User: The target is a Rid family hydrolase from Actinomycetes, possibly just one domain of it: MTISDDVVEQAEQCLRNIEAALTEAGCGFADVVRVRYLPPEREDFEPCWPVLRRRFGAVRPAATMLVCGLADPRMKIEIEVAARWHKK
The starting binder is this nanobody: QLQLVESGGGLVQAGGSMRLSCAASGSFSSKFNGWHRQAPGKQRELVAAIAGKYTLADDSVKGRFTISRDNTKNTVYLQMNSLKVEDTAVYYCARQDDFPDFDEYWGQGTQVTVSS

Backbone model:
């Protein structure tokens, strides 16, 4: 498995993985109510903001950021979401 | 009360250019700025975003629109070139406060109308 050394590419990959997981659970980004951003280095968040804004700007989930270590030292950002599944 | 004020909109002929400006009504400053637009009957969509030196433009406007910031004036711009009729929309600027609070501020919008 190849991990990009570009934090923006890592963020985009996180978003693709999240989309796949949401789809498998029968929901989508419109159902996301919470997002957590996990950059080991605070300054790595800034380059990602434009792509995150593109994805979450309309949905506007509650957001927090934690500056913390990740298990793989090559990871510059991890993104977690919580979604509410809706039944009509 | 803190507000964002858009200016520079109006009527422009297809193929023309226009520059929108977004200023804060106080000393509020943020690296995290964006332009969105909403055409009639459509959802508001991101047009361009800037975070410090990092920018992104939506694919529909890439190469034609450029977001920039003048730090000395606390003003964010959207330069729109090669305008098309489908660019007709109300354009909104937005700023997101420094994290971790992520508070978000929006302008009232400015109409851009592109005539053929």
């Amino acid at each position: 498995m190849t991990i990009s050394d570009d934090v923006v590419e890592q963020a985009e990959q996180c978003l693709r993985n999240i989309e796949a997981a949401l789809t498998e659970a029968g929901c989508g980004f419109a159902d996301v109510v919470r997002v957590r951003y996990l950059p080991p280095e605070r300054e790595d968040f800034e380059p990602c903001w434009p792509v995150l804004r593109r994805r979450f700007g309309a949905v506007r989930p509650a957001a927090t950021m934690l500056v913390c270590g990740l298990a793989d030292p090559r990871m510059k950002i991890e993104i977690e979401v919580a979604a509410r599944w809706h039944k009509k | 009360q803190l507000q964002l004020v858009e200016s520079g909109g109006g009527l422009v002929q297809a193929g023309g250019s226009m520059r929108l400006s977004c200023a804060a009504s106080g000393s509020f400053s943020s690296k995290f700025n964006g332009w969105h637009r909403q055409a009639p009957g459509k959802q508001r969509e991101l047009v361009a975003a800037i975070a410090g030196k990092y920018t992104l433009a939506d694919d529909s406007v890439k190469g034609r629109f450029t977001i920039s910031r003048d730090n000395t004036k606390n003003t964010v711009y959207l330069q729109m070139n090669s305008l098309k009729v489908e660019d007709t929309a109300v354009y909104y600027c937005a700023r997101q406060d420094d994290f971790p609070d992520f508070d978000e501020y929006w302008g009232q919008g400015t109409q851009v109308t592109v005539s053929s």
Where does it sit?

Expert: All structures and outcomes here are computed, with effects on binding read from predicted complexes rather than measured. Numbering is sequential along each chain, not an antibody scheme.

The nanobody covers a helical stretch of the target, where F45, W49 and P50 offer nonpolar surface beside charged E46, R53 and R54. Binder F32 in CDR1 and A51 and L56 in CDR2 rest there. In CDR3, F102 reaches target strand residues Y37, A63, T64 and M65, while E104 pairs with target R53 and loop residue R60.

User: What does P100L do?

Expert: It scores below the start. Binder P100, in CDR3, only grazes target A63, and with leucine the nanobody has no reliable placement. That faint contact explains little, though proline may help shape the loop in this setting.

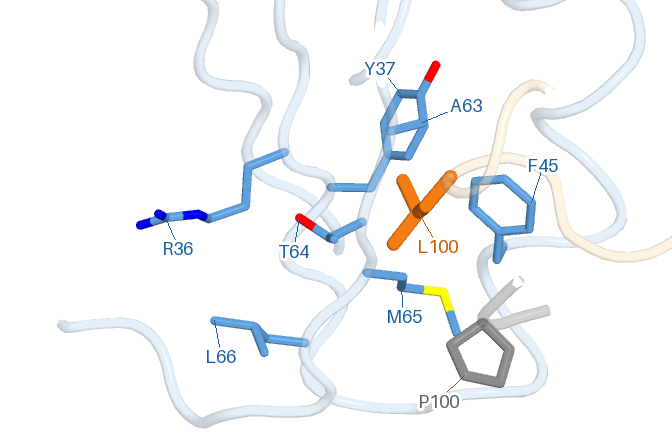
P100L overlaid on the earlier pose near target Y37, F45 and A63, with the old side chain gray, the new one orange and target residues blue. In every panel, a dashed line is a polar contact in that particular model; the text counts only contacts that most of the models share.

User: How about F32N+L56Q+Q96L?

Expert: It scores about level with the start, which remains the running best. The nanobody adopts a different pose. Where F32 lay against target F45, E46 and W49, N32 touches W49 and hydrogen-bonds to the E46 backbone. Binder residue 56 leaves target P50, V51 and R54 for backbone hydrogen bonds with T2 and I3. L96 loses glutamine's hydrogen bond to target W49 but rests against W49 and P50. Gains and losses may roughly cancel.

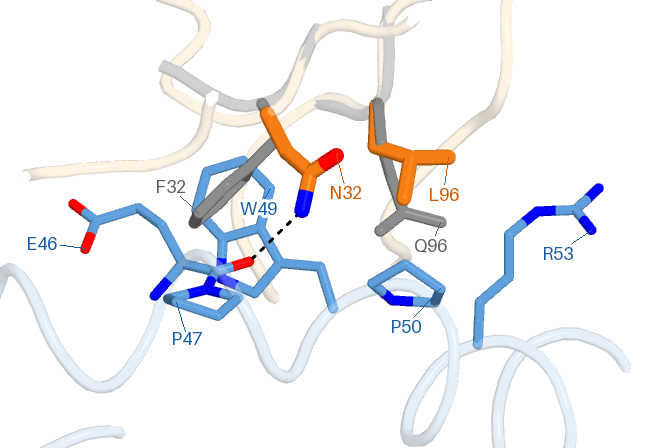
F32N and Q96L near target E46, W49 and P50, with the old binder overlaid on the new pose.

User: And F32L alone?

Expert: The calculation disfavors it relative to the start, and no dependable pose emerges. In the starting arrangement, the smaller leucine probably cannot replace the ring's contacts with target F45, E46 and W49.

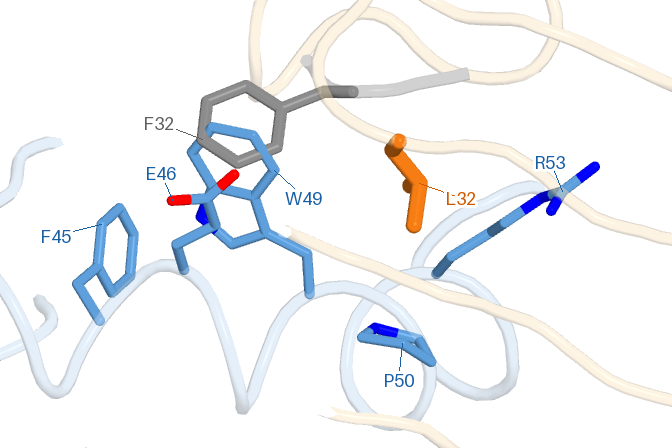
F32L beside target F45, E46 and W49.

User: What happens with Y54I+F102I?

Expert: This variant comes out far behind the start in the prediction. Binder Y54 lay against target E46 and P47, and F102 covered target F45 and the strand patch. With two beta-branched side chains replacing flat rings, the placement becomes uncertain. Lost packing is a plausible cause, but neither replacement can be singled out.

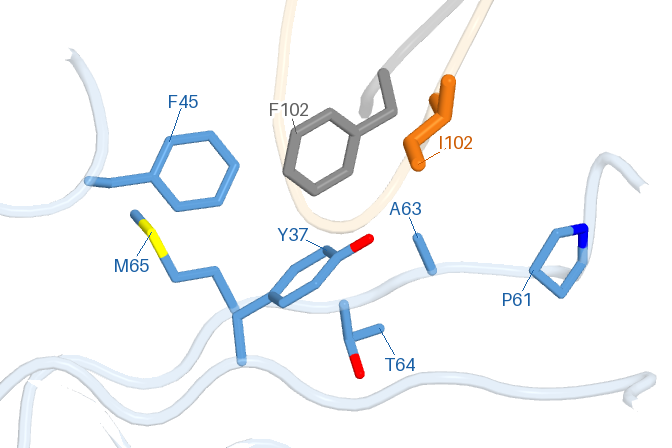
F102I overlaid on the earlier pose, near target Y37, F45 and M65.

User: What about E104K?

Expert: It scores below the start. Binder E104 formed salt bridges with target R53 and R60, and the lysine variant finds no convincing pose. A positive charge facing those arginines would be expected to turn attraction into repulsion.

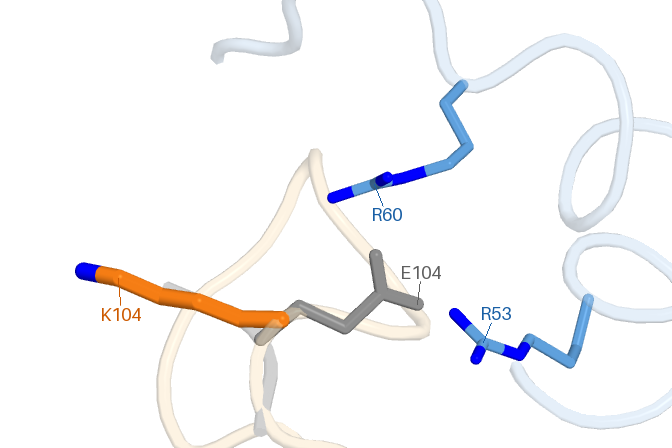
E104K overlaid on the earlier pose, with target R53 and R60.

User: How does F102Y fare?

Expert: It is strongly disfavored by the calculation against the start. Binder F102 sat among target Y37, F45, A63, T64 and M65, and with tyrosine the complex cannot be modelled with confidence. In that location, the added hydroxyl may lack room or a hydrogen-bond partner.

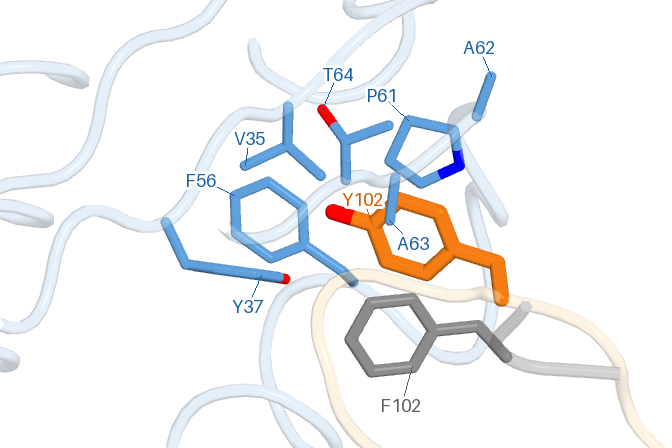
F102Y overlaid on the earlier pose, near target Y37, P61 and A63.

User: And A51V?

Expert: It scores far below the start. Binder A51 fits against target E46, W49 and P50, whereas valine yields no trustworthy pose. Its extra methyl groups probably crowd a spot where CDR2 closely approaches the helix.

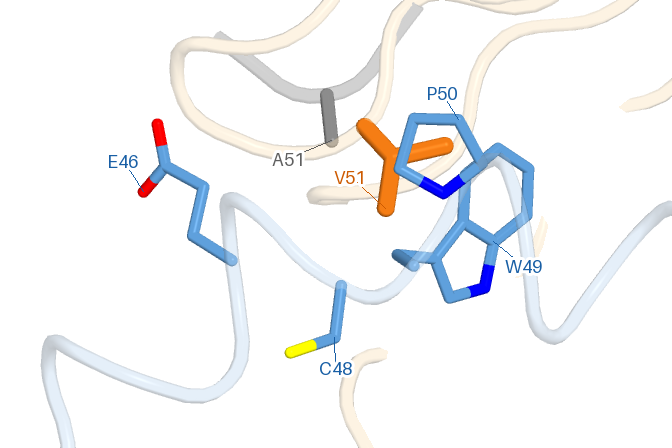
A51V overlaid on the earlier pose, beside target E46, W49 and P50.

User: What does L56D+P100L+F102Y give?

Expert: It comes out ahead of the start in the prediction and becomes the running best, with all three replacements carried forward. The pose shifts. L100 takes over the patch that F102 held: target Y37, F45, A63, T64 and M65. Y102 moves against target R60 and P61, hydrogen-bonding to R60 through its own backbone and also to the backbone of P61. D56 keeps leucine's contacts with target P50, V51 and R54 and adds a salt bridge to R54, although it sits near the like-charged target E12. Binder F32 exchanges target F45 and E46 for P50 and R53.

P100L and F102Y each scored below the start alone. They may complement each other, one filling the patch that the other vacates, but the contribution of L56D cannot be separated.

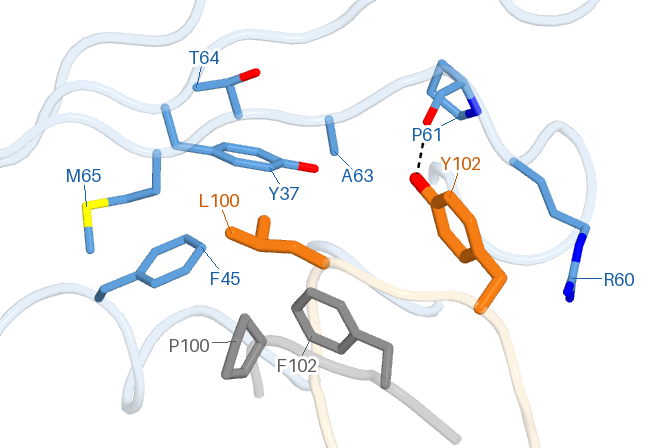
F102Y and P100L near target Y37, F45, R60 and P61, with the old binder overlaid on the new pose.

User: What about F99E+L100Y?

Expert: That pair falls far behind the running best in the prediction. Binder F99 was nestled among target Y37, F45, W49, L52 and R53, next to L100 on the strand patch, and the variant has no reliable placement. Burying a carboxylate in these largely nonpolar surroundings is probably costly, and the bulkier tyrosine may add to the penalty.

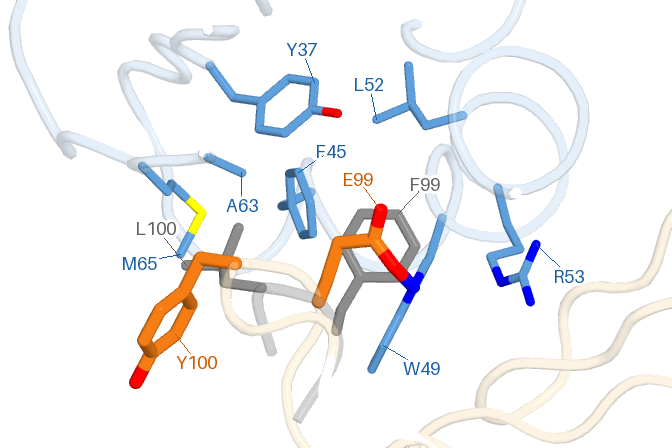
F99E and L100Y among target Y37, F45, W49 and M65.

User: And G52V+L100F?

Expert: It scores below the running best. In CDR2, G52 made a backbone hydrogen bond to target E46, while V52 simply leans on that residue. F100 touches the same target residues as L100, but binder F32 loses target P50 and binder F99 loses target R53. Added bulk at either position may disturb neighboring packing.

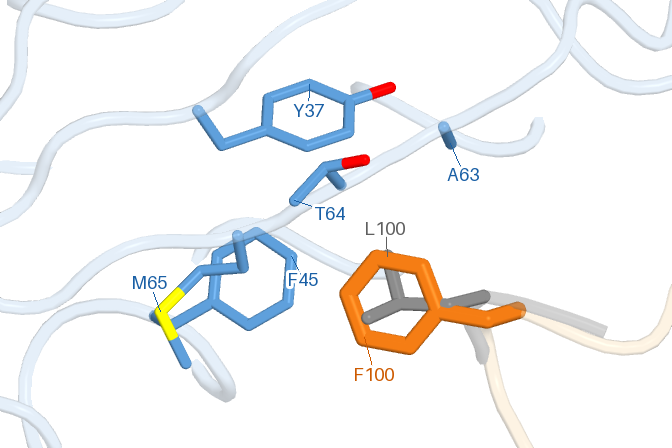
L100F against target Y37, F45, A63, T64 and M65.

User: How does Y54P+D56S+D103T do?

Expert: The calculation heavily disfavors it against the running best, and its pose is unresolved. Binder Y54 touched target P47, D56 paired with target R54, and D103 only brushed target R60. The variant removes two negative charges near arginines and puts a backbone-restricting proline in CDR2, any of which could matter.

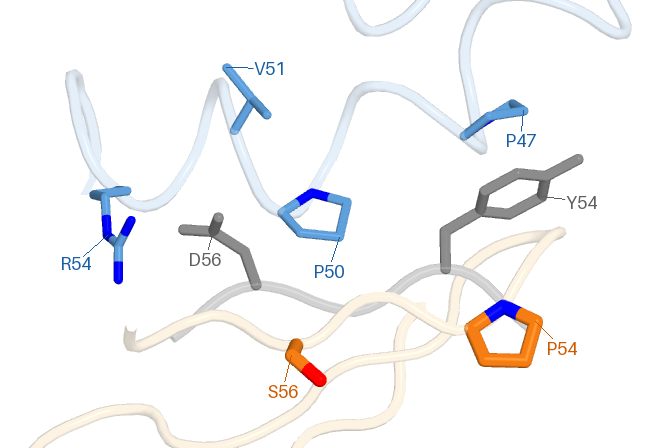
D56S and Y54P near target P47, P50, V51 and R54.

User: What happens with F32Y+Y54L?

Expert: It scores far below the running best. Binder F32 lay against target W49, P50 and R53, and Y54 against target P47, but the variant cannot be placed with any certainty. A hydroxyl may fit poorly at binder position 32, or the ring at 54 may be missed.

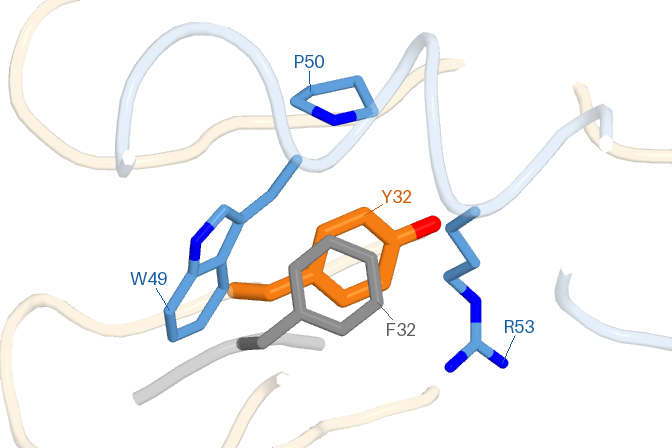
F32Y beside target W49, P50 and R53.

User: And F32L on the current running best?

Expert: It is favored by the calculation and joins the running best. L32 keeps the ring's contacts with target W49, P50 and R53. Binder framework residue H36 gains a hydrogen bond to target R53, while binder G52 loses its bond to target E46. The same replacement scored below the start, where residue 32 faced target F45 and E46, so leucine seems to suit the shifted pose specifically.

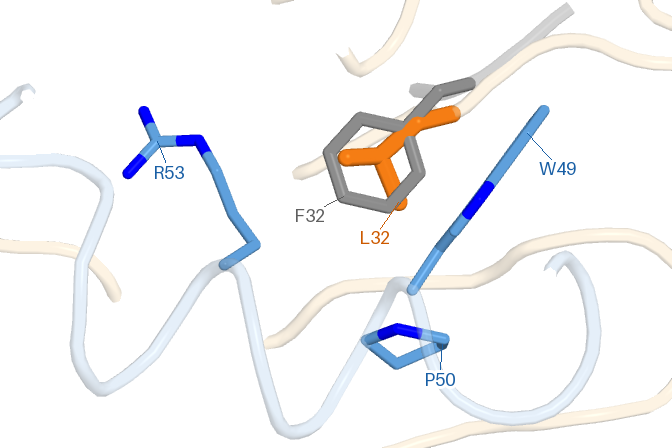
F32L beside target W49, P50 and R53.

User: What does F28L+A57Y do?

Expert: It scores above the running best, and both replacements are kept. Binder residue 28, in CDR1, has no consistent target contact before or after, and residue 57, in CDR2, only skims target R54 either way. Their own contacts do not explain the result. Elsewhere, binder Y54 gains contact with target V8, and binder K62 is no longer close to the like-charged target R54, so the effect may be indirect.

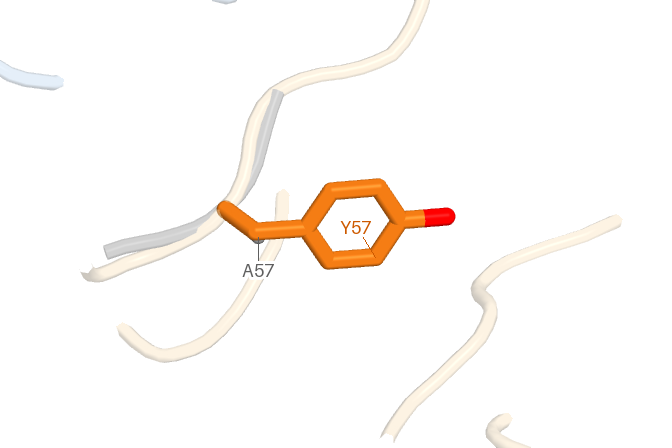
A57Y, with no target residue near enough to be drawn.

User: How about L100Y alone?

Expert: It comes out behind the running best in the prediction. L100 touched target Y37, F45, A63 and M65, and tyrosine gives up Y37. Binder Y54 also loses target V8 and binder F99 loses target R53, although binder D103 gains a salt bridge with target R60. The larger, more polar side chain appears to fit this patch less well.

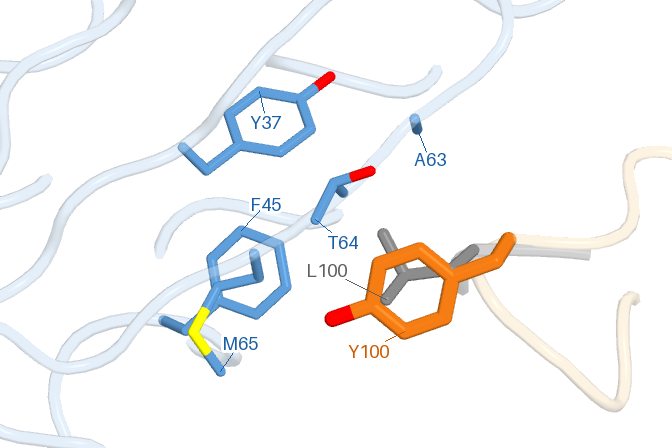
L100Y near target Y37, F45, A63 and M65.

User: And L32I?

Expert: It scores far below the running best. Leucine reached target W49, P50 and R53, but isoleucine retains only W49, and binder Y54 loses target V8. The two side chains are isomers, so shape is the likely cause: branching next to the backbone puts the same bulk in a different place.

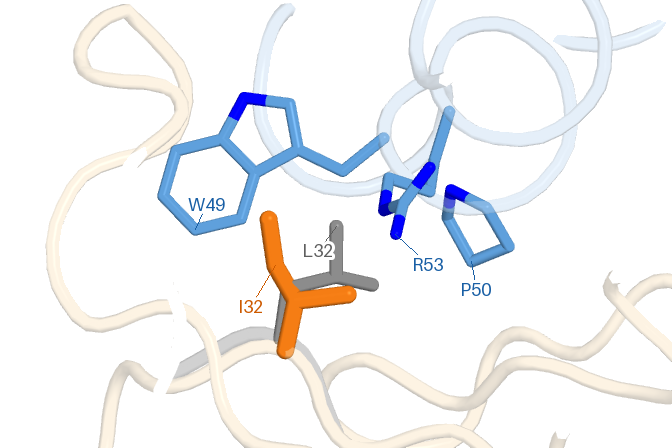
L32I beside target W49, P50 and R53.

User: What about Y57E+Y102M?

Expert: The calculation disfavors it relative to the running best. E57 loses tyrosine's faint contact with target R54. M102 keeps the backbone hydrogen bond to target R60, but not the packing against R60 and P61 or the bond to the P61 backbone. Binder L32, Y54 and F99 lose target P50, V8 and F45 respectively, while binder D98 gains target W49. The ring at 102 may help anchor the pose, though this variant does not isolate it.

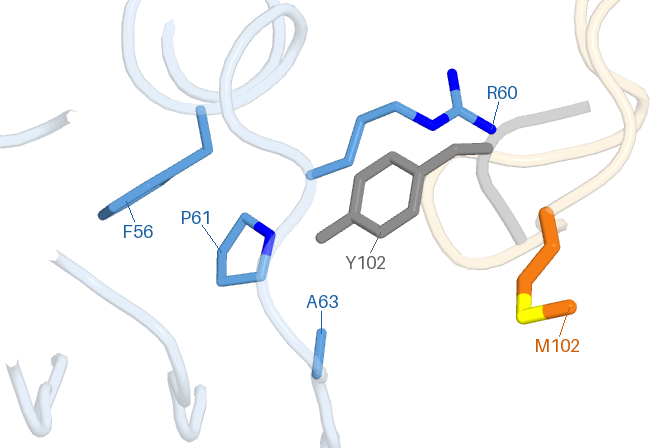
Y102M near target F56, R60, P61 and A63.

User: How does L100T fare?

Expert: It scores below the running best. Threonine still touches target F45 and A63 but loses leucine's contacts with Y37 and M65. It is probably too short and polar to span the patch.

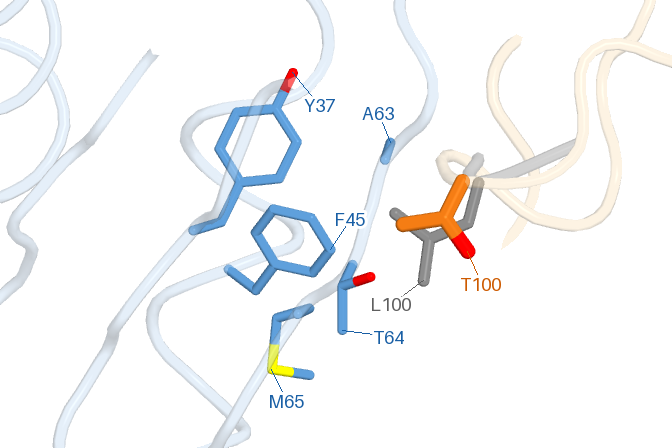
L100T near target Y37, F45, A63 and M65.

User: Which design is best overall?

Expert: The one carrying F28L+F32L+L56D+A57Y+P100L+F102Y. It scores far above the start, and its predicted interface is moderately confident. Its sequence is: QLQLVESGGGLVQAGGSMRLSCAASGSLSSKLNGWHRQAPGKQRELVAAIAGKYTDYDDSVKGRFTISRDNTKNTVYLQMNSLKVEDTAVYYCARQDDFLDYDEYWGQGTQVTVSS

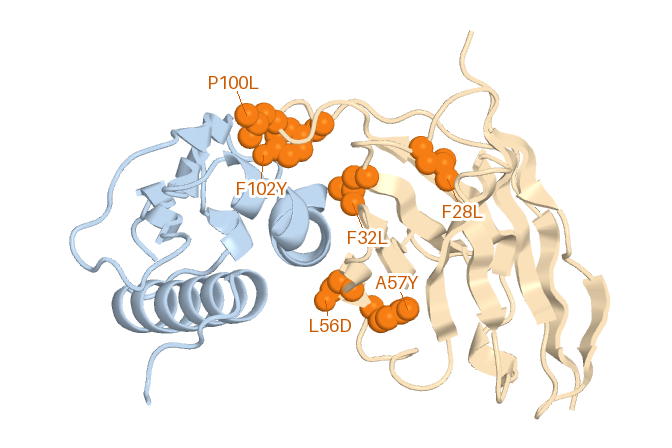
The whole final complex, with the target pale blue, the binder pale orange and side chains that differ from the start as orange spheres.

User: So what does this target want from a binder?

Expert: The predictions favor a nonpolar core bordered by partners for the target's arginines. In CDR3, binder F99 sits among target Y37, F45 and W49, and L100 covers the adjoining strand patch, where leucine is preferred to tyrosine or threonine. With that patch filled, binder Y102 can pack and hydrogen-bond at target R60 and P61. Against target W49 and P50, the final pose favors leucine at binder position 32 and retains the small A51, with binder Y54 reaching target V8, P47 and P50. At the rim, acidic binder residues D56 and E104 pair with target R54 and R53 respectively.

The calculations argue against beta-branching at binder positions 32 and 51, a positive charge at 104 and, less certainly, a charge at 99 or loss of the ring at 54. These preferences depend on context: F32L, P100L and F102Y each score below the start alone, yet all belong to the design the predictions favor most.